Target, Double C2-like domain-containing protein beta (possibly a single domain of it): MVNKTEDKSLEERGRIMISLKYNTQKSCLVVGIIRCAHLAAMDANGFSDPYVKTYLKPDENKKSKHKTAVKKKTLNPEFNEEFCYDIKYADLTKKTLEVTVWDYDIGKSNDFIGGVSLGINANGERLKHWFDCLKNKDKKIERWHTLTNELPGSLND

Starting binder, a 64-residue minibinder: MNAEEIIAEVYQLMDERNRDDARMGQLSPEGKREYRQKRRRSAYLAPELVRVRLREDAERKLNQ

Predicted complex (target, then binder):
């Protein structure tokens, strides 16, 4: 059924450079979290202590969670971290890579800054990057992606 | 379909959908249905590429 109310605007929250490579020898998806640029500042103080989480969904009990180190006082963090997901090549078409950026806050719940999901059911560059990874096994492919205010688990068509 | 044909169609469907992304709110109901049909076709073709490549790999192993 077509839902007319699904056509809502998303707020841009910065950009993130992600690399993808399917390593055929190790049967794993290598996800690189390279850096972010122009992360949204939510107040006049302009401070954020960002870090990035990744999940490869669907998963059970958040077992696919990886996270980067926290970078202090920056809206343009450089992480240069890689995570490996043990997964068969054929099963990649069944998964979505969820990438979310958070502001670390001592003694409180961390604030969501922005997110992006890559996968076969995505649109635009989020689909193209995933498909290019499938097409070009063993090649590391880096792309910028726009972060939006869409919360984890709120995937669009 | 062979792998090259699948790749070409997926890129074509992506290009067509990208032209409509900036105008999503301006599309008619029929235009939105066509957009979703192209998305579904792309989502179908990507697993087919994987199946074709796995079949090719298996055939090479049998010929070694």
């Amino acid at each position: 059924m077509v839902n007319k109310t699904e056509d809502k605007s998303l707020e841009e929250r910065g950009r993130i450079m992600i690399s993808l490579k399917y390593n055929t020898q190790k049967s794993c998806l290598v996800v690189g979290i390279i850096r972010c640029a122009h992360l949204a500042a939510m107040d006049a103080n302009g401070f954020s202590d960002p870090y990035v989480k990744t999940y490869l969904k669907p998963d059970e009990n958040k077992k696919s969670k990886h996270k980067t180190a926290v970078k202090k006082k920056t809206l343009n963090p450089e992480f240069n971290e890689e995570f490996c997901y043990d997964i068969k090549y054929a099963d990649l078409t069944k998964k979505t890579l969820e990438v979310t950026v958070w502001d670390y806050d001592i003694g409180k719940s961390n604030d969501f800054i922005g997110g992006v999901s890559l996968g076969i059911n995505a649109n635009g560059e989020r689909l193209k990057h995933w498909f290019d990874c499938l097409k070009n096994k063993d090649k590391k492919i880096e792309r910028w992606h726009t972060l939006t205010n869409e919360l984890p688990g709120s995937l669009n068509d | 379909m062979n792998a090259e044909e699948i790749i070409a169609e997926v890129y074509q469907l992506m290009d067509e959908r990208n032209r409509d992304d900036a105008r999503m709110g301006q599309l008619s109901p029929e235009g939105k249905r066509e957009y979703r049909q192209k998305r579904r076709r792309s989502a179908y073709l990507a697993p087919e590429l994987v199946r074709v490549r796995l079949r090719e790999d298996a055939e090479r192993k049998l010929n070694q």

The site on the target combined nonpolar side chains, including Tyr89, Ala90, Ile120, Leu127 and Phe131, with polar ones such as Thr93, Asn123, Asp132, Lys135 and Lys137. The binder met it with two helices, the first lying across Leu127, Phe131 and Lys135 and the second across Ile120, Thr93 and Tyr89. All structures and binding effects described here, however plausible, were computed rather than measured.

The first design combined I7E and D21S in helix 1 with K32A in helix 2, and it ranked far below the start. Ile7 had rested against the target's Lys135, Asp21 had only grazed its Gly124, and Lys32 had no steady partner. The model could not place the mutant with confidence. Glutamate may have been a poor match for the hydrocarbon stem of Lys135, but no single mutation could be blamed.

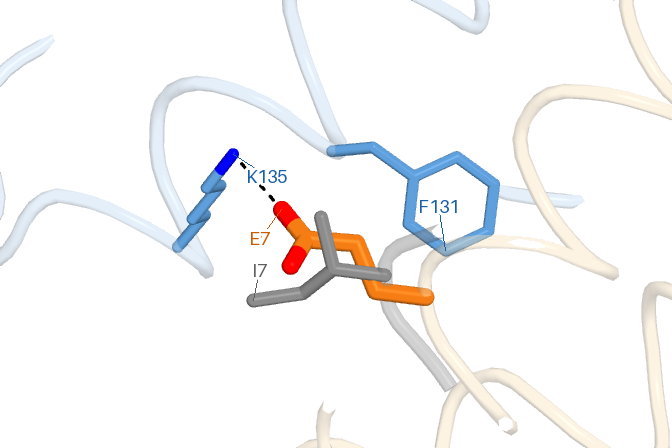
I7E beside the target's Phe131 and Lys135, with the old side chain in gray, the new one in orange and target residues in blue. Dashes in these pictures mark polar contacts in a single prediction; the text follows the consensus of the predictions, so the two can differ.

With I7M and L49M, predicted binding was greatly reduced. Leu49, in helix 2, had lain against the target's Phe131, and no reliable binding arrangement emerged once it and Ile7 were replaced. Both positions stayed hydrophobic, which suggested that a branched shape mattered at one or both.

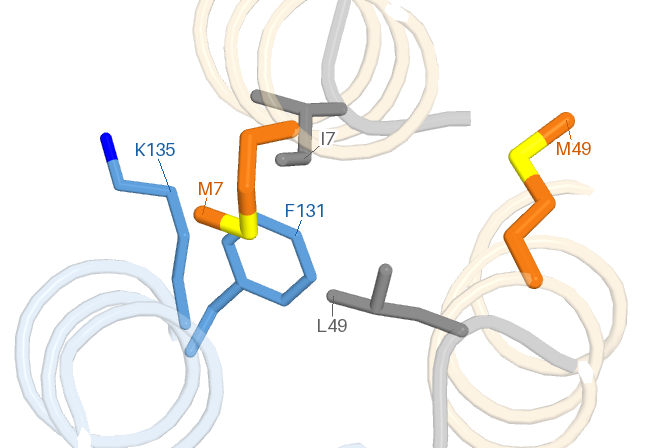
I7M and L49M, overlaid on the earlier pose, with the target's Phe131 and Lys135.

A46M, in helix 2, ranked higher and became the running best. Alanine had touched the target's Ile120 and Phe131; methionine kept both and also reached Leu127. The longer, flexible side chain probably filled nonpolar space that a methyl group had left open.

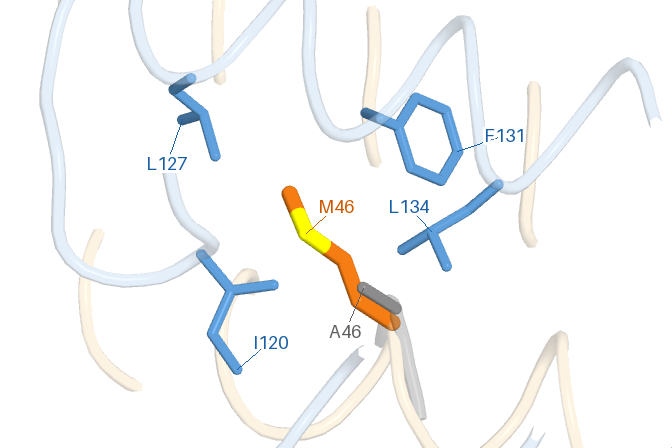
A46M among the target's Ile120, Leu127, Phe131 and Leu134.

Next door, P47V left predicted binding essentially unchanged and was not kept. Valine sat against the target's Thr93 just as proline had, so either compact side chain seemed adequate.

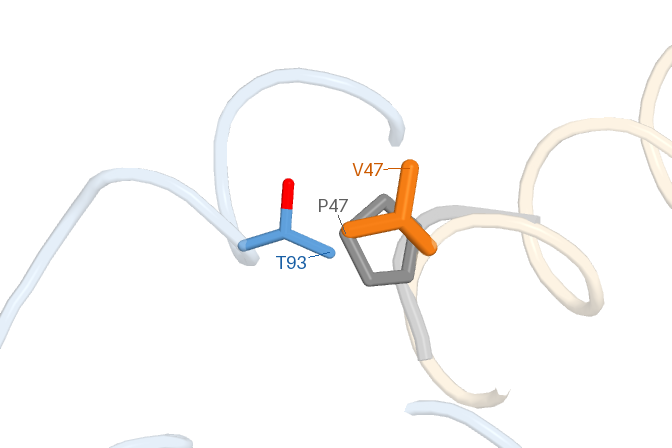
P47V next to the target's Thr93.

R53A made the binder far less likely to bind, by the model. From helix 2, Arg53 had leaned on the target's Lys135 and donated a hydrogen bond to its backbone. Alanine made no lasting contact, presumably because it lacked both the reach and the donor group.

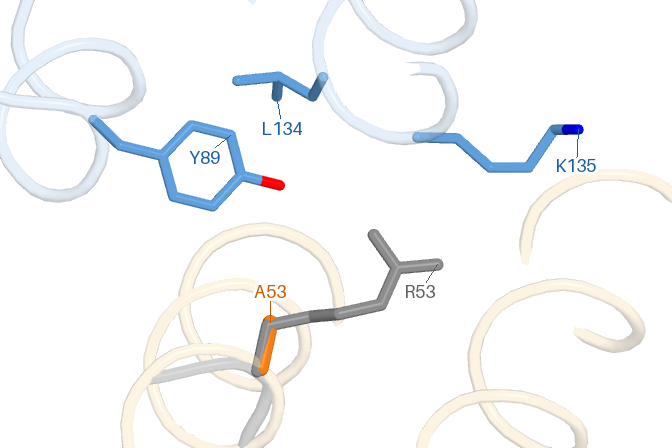
R53A with the target's Tyr89, Leu134 and Lys135.

Predicted affinity fell when R17Q, Y35M and M46V were made together. Arg17 and Tyr35, one on each helix, had both hydrogen-bonded to the target's Asn123, and neither replacement did. Val46 kept Ile120 and Phe131 on the target but fell short of Leu127. Any of these losses could have mattered, and new contacts from the binder's Pro47 and Val50 did not make up the difference.

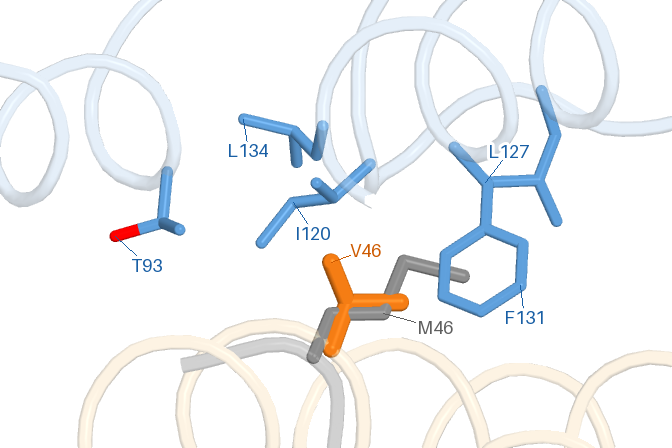
M46V with the target's Ile120, Leu127 and Phe131.

Y11D, in helix 1, ranked far lower than the running best. The tyrosine had covered the target's Phe131 and Lys135 while hydrogen-bonding to Asp132 and Lys135. Aspartate offered only a salt bridge to Lys135, apparently a poor exchange for an aromatic ring and its hydroxyl.

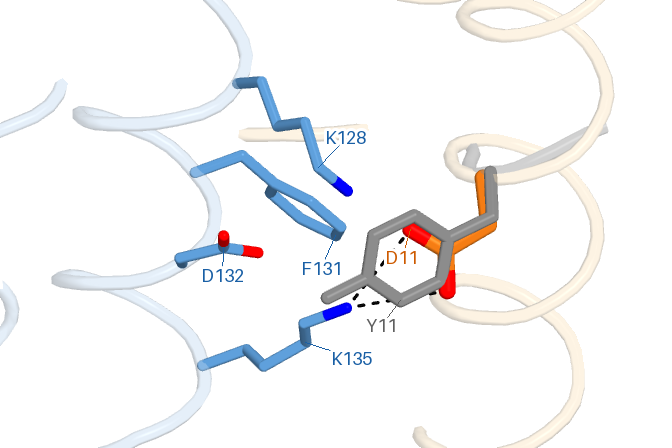
Y11D with the target's Lys128, Phe131, Asp132 and Lys135.

Pairing Y11I with L49K sharply reduced predicted binding. Both original residues had touched the target's Phe131, and the model found no convincing fit without them. Isoleucine could not supply the tyrosine's hydrogen bonds, and lysine brought a charge to a nonpolar contact; either might have been responsible.

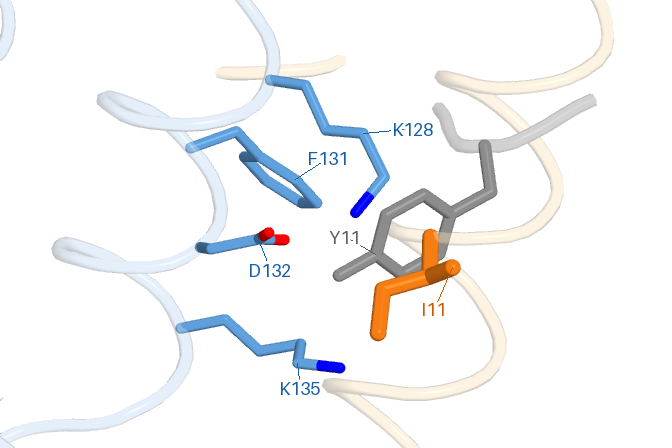
Y11I, overlaid on the earlier pose, with the target's Phe131, Asp132 and Lys135.

A design carrying V10A, Y11M and R17K, all in helix 1, also ranked far lower. Val10 and Tyr11 had shared the target's Phe131, while Arg17 had bonded to its Asn123. The mutant's placement was uncertain, so thinner coverage of Phe131 was only one possible explanation.

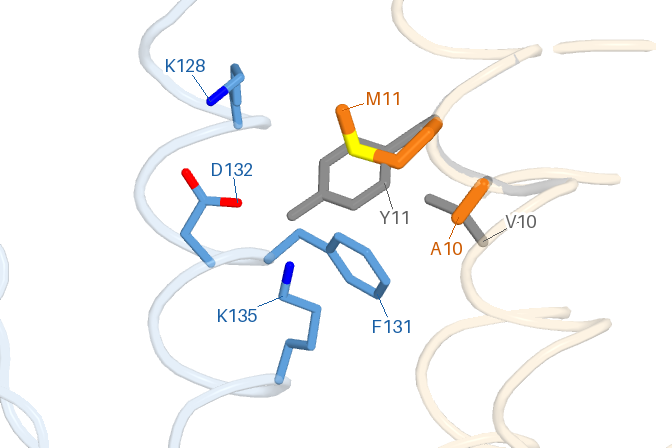
Y11M and V10A, overlaid on the earlier pose, with the target's Phe131, Asp132 and Lys135.

After A43K and L54W in helix 2, predicted affinity fell steeply. Ala43 had lightly brushed the target's Ile120 and Asn121, and Leu54 its Tyr89 and Ala90. The larger replacements may have crowded these margins, though there was no trustworthy modelled complex to confirm it.

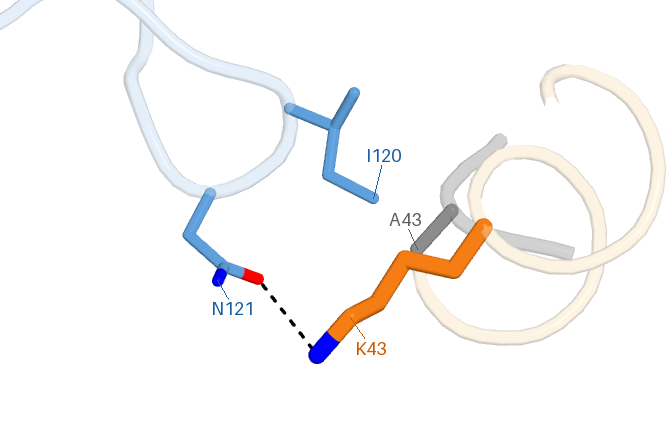
A43K near the target's Ile120 and Asn121.

D21E together with P47V improved predicted binding, and both joined Met46 in the running best. Asp21 had scarcely reached the target's Asn123, whereas glutamate, one carbon longer, lay against it and formed a hydrogen bond. Val47 kept the contact with the target's Thr93, and Leu49 gained one with its Lys135. Since P47V alone had made little difference, D21E was the likely source of the gain.

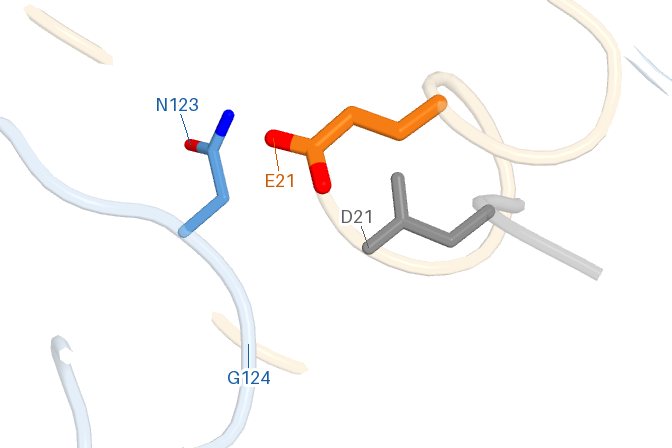
D21E beside the target's Asn123 and Gly124.

The combination of E4A, R17M and V50P ranked higher, and all three were carried forward. Binder position 4 had no steady contact before or after. Met17 gave up the arginine's hydrogen bonds to the target's Ala122 and Asn123 and only skimmed Leu127, while Pro50 met the target's Tyr89 and Ala90 as valine had.

Elsewhere, the binder's Arg39 gained a hydrogen bond to the backbone of Ala122, and its Arg53 gained bonds to Tyr89 and the backbone of Leu134. In exchange, the target's Lys135 lost its bond to Tyr11 and its contact with Leu49, and the binder's Leu54 came off Tyr89. Proline might have adjusted helix 2 in a way that suited the arginines, but the three mutations were not tested separately.

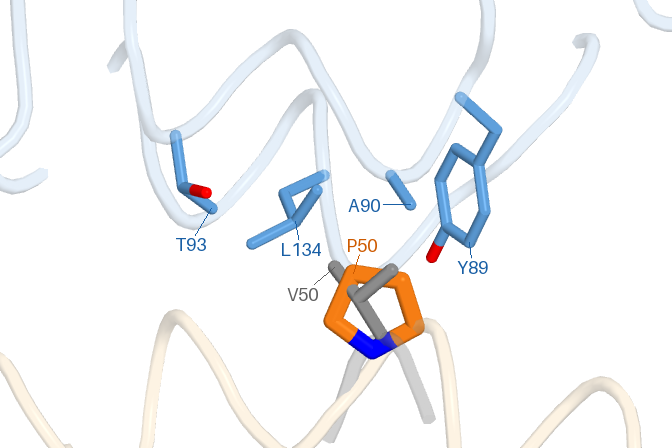
V50P with the target's Tyr89, Ala90, Thr93 and Leu134.

I7L with V47L was far less likely to bind than the new running best, by the model. Ile7 had been nestled against the target's Phe131 and Lys135, with Val47 just touching its Thr93 and Ile120. The mutant could not be positioned reliably. Every design that replaced Ile7 had fared badly, hinting at a need for its shape, although each carried other mutations too.

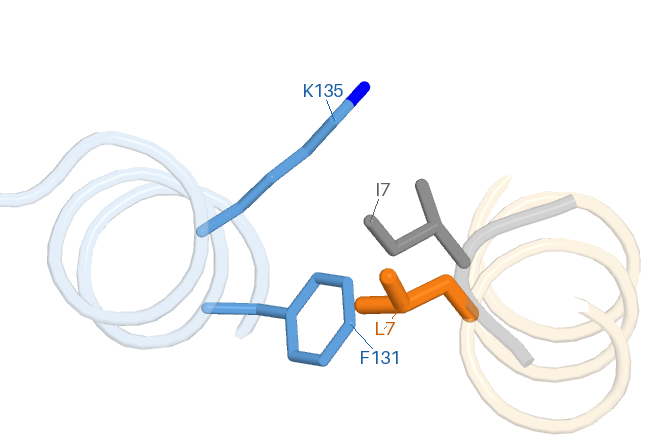
I7L beside the target's Phe131 and Lys135.

P50G caused a large fall in predicted affinity. Glycine lost the proline's contact with the target's Tyr89 and hardly reached Ala90. The binder's Arg53 settled against Tyr89, but its Met14 parted from the target's Lys128. Valine and proline had both covered this patch, so it probably needed a nonpolar side chain; glycine may also have loosened the helix.

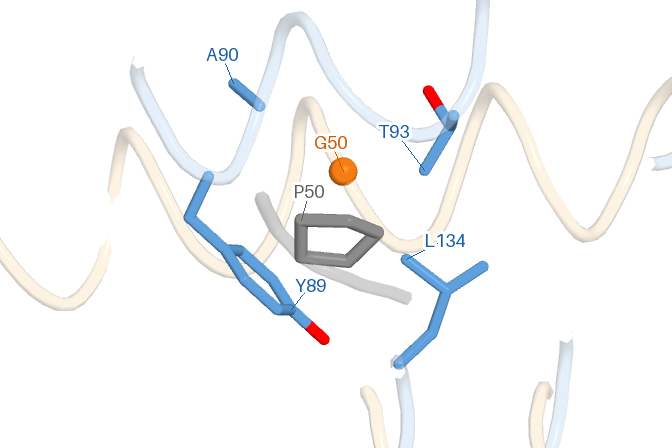
P50G with the target's Tyr89, Ala90, Thr93 and Leu134.

V47M ranked about level with the running best, and valine stayed. Methionine made fuller contact with the target's Thr93 and Ile120, so the contacts did not explain the absence of a gain.

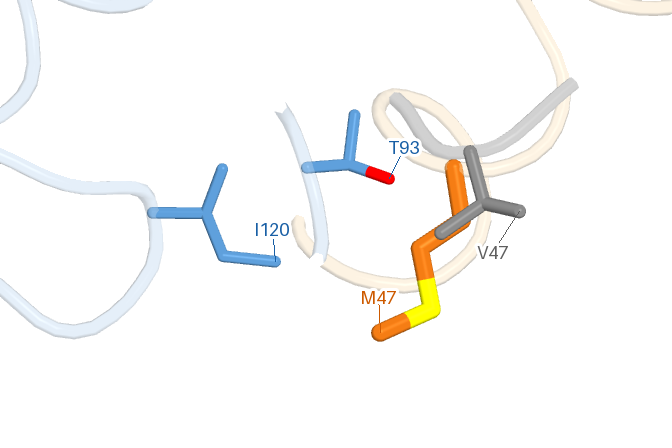
V47M next to the target's Thr93 and Ile120.

With Y11F and V47N, predicted binding was much reduced, and the model could not settle on a complex. Phenylalanine kept the ring but lacked the hydroxyl needed for the bond to the target's Asp132. Asparagine put a polar amide where valine had grazed the target's Thr93 and Ile120. Either change could have accounted for the drop.

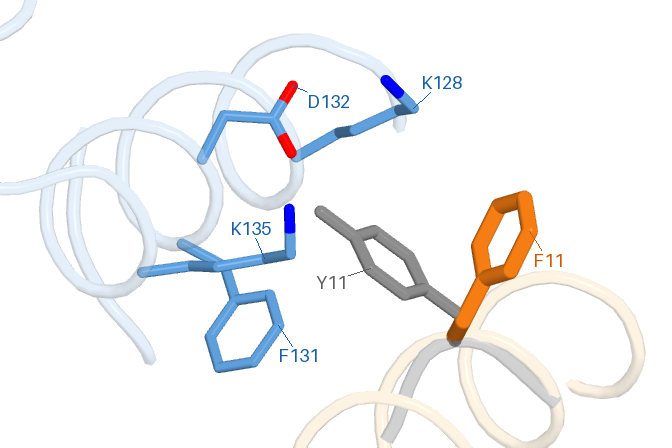
Y11F, overlaid on the earlier pose, with the target's Phe131, Asp132 and Lys135.

The best design overall carried E4A, R17M, D21E, A46M, P47V and V50P. It ranked far above the start, and its interface was predicted with confidence.

Final binder: MNAAEIIAEVYQLMDEMNRDEARMGQLSPEGKREYRQKRRRSAYLMVELPRVRLREDAERKLNQ

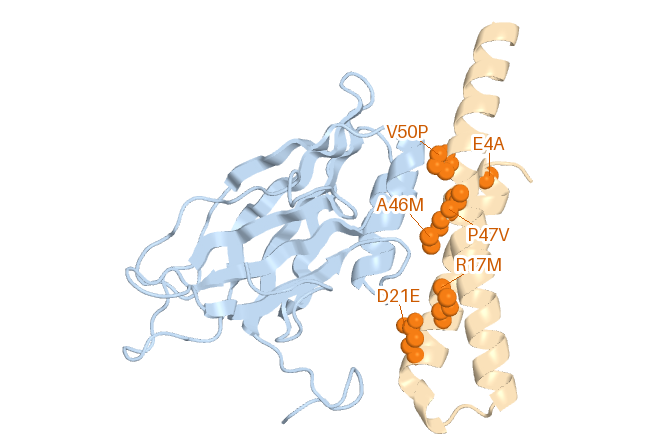
The final complex, with the target in pale blue, the binder in pale orange and side chains that differ from the start as orange spheres.

The predictions favored a binder that surrounded the target's Phe131 with nonpolar side chains: Ile7, Val10, Tyr11 and Met14 from helix 1, and Met46 and Leu49 from helix 2. Position 11 did best as tyrosine, which also bonded to the target's Asp132, and position 46 as a residue long enough to reach its Leu127. Position 50 suited a compact nonpolar residue against the target's Tyr89 and Ala90, while position 47 accepted proline, valine or methionine.

Around that core, the model preferred long polar side chains: Arg53 reaching the target's backbone at Leu134 and Lys135, and Glu21 beside its Asn123. The binder's Arg39, bonded to the loop from Ile120 to Asn123, and its Asp57, paired with Lys137, were never varied. The clearest things to avoid were aspartate at 11, glycine at 50 and alanine at 53. Replacing Ile7 or Leu49, or adding bulk at 43 and 54, also looked risky, though that evidence came only from combined mutations.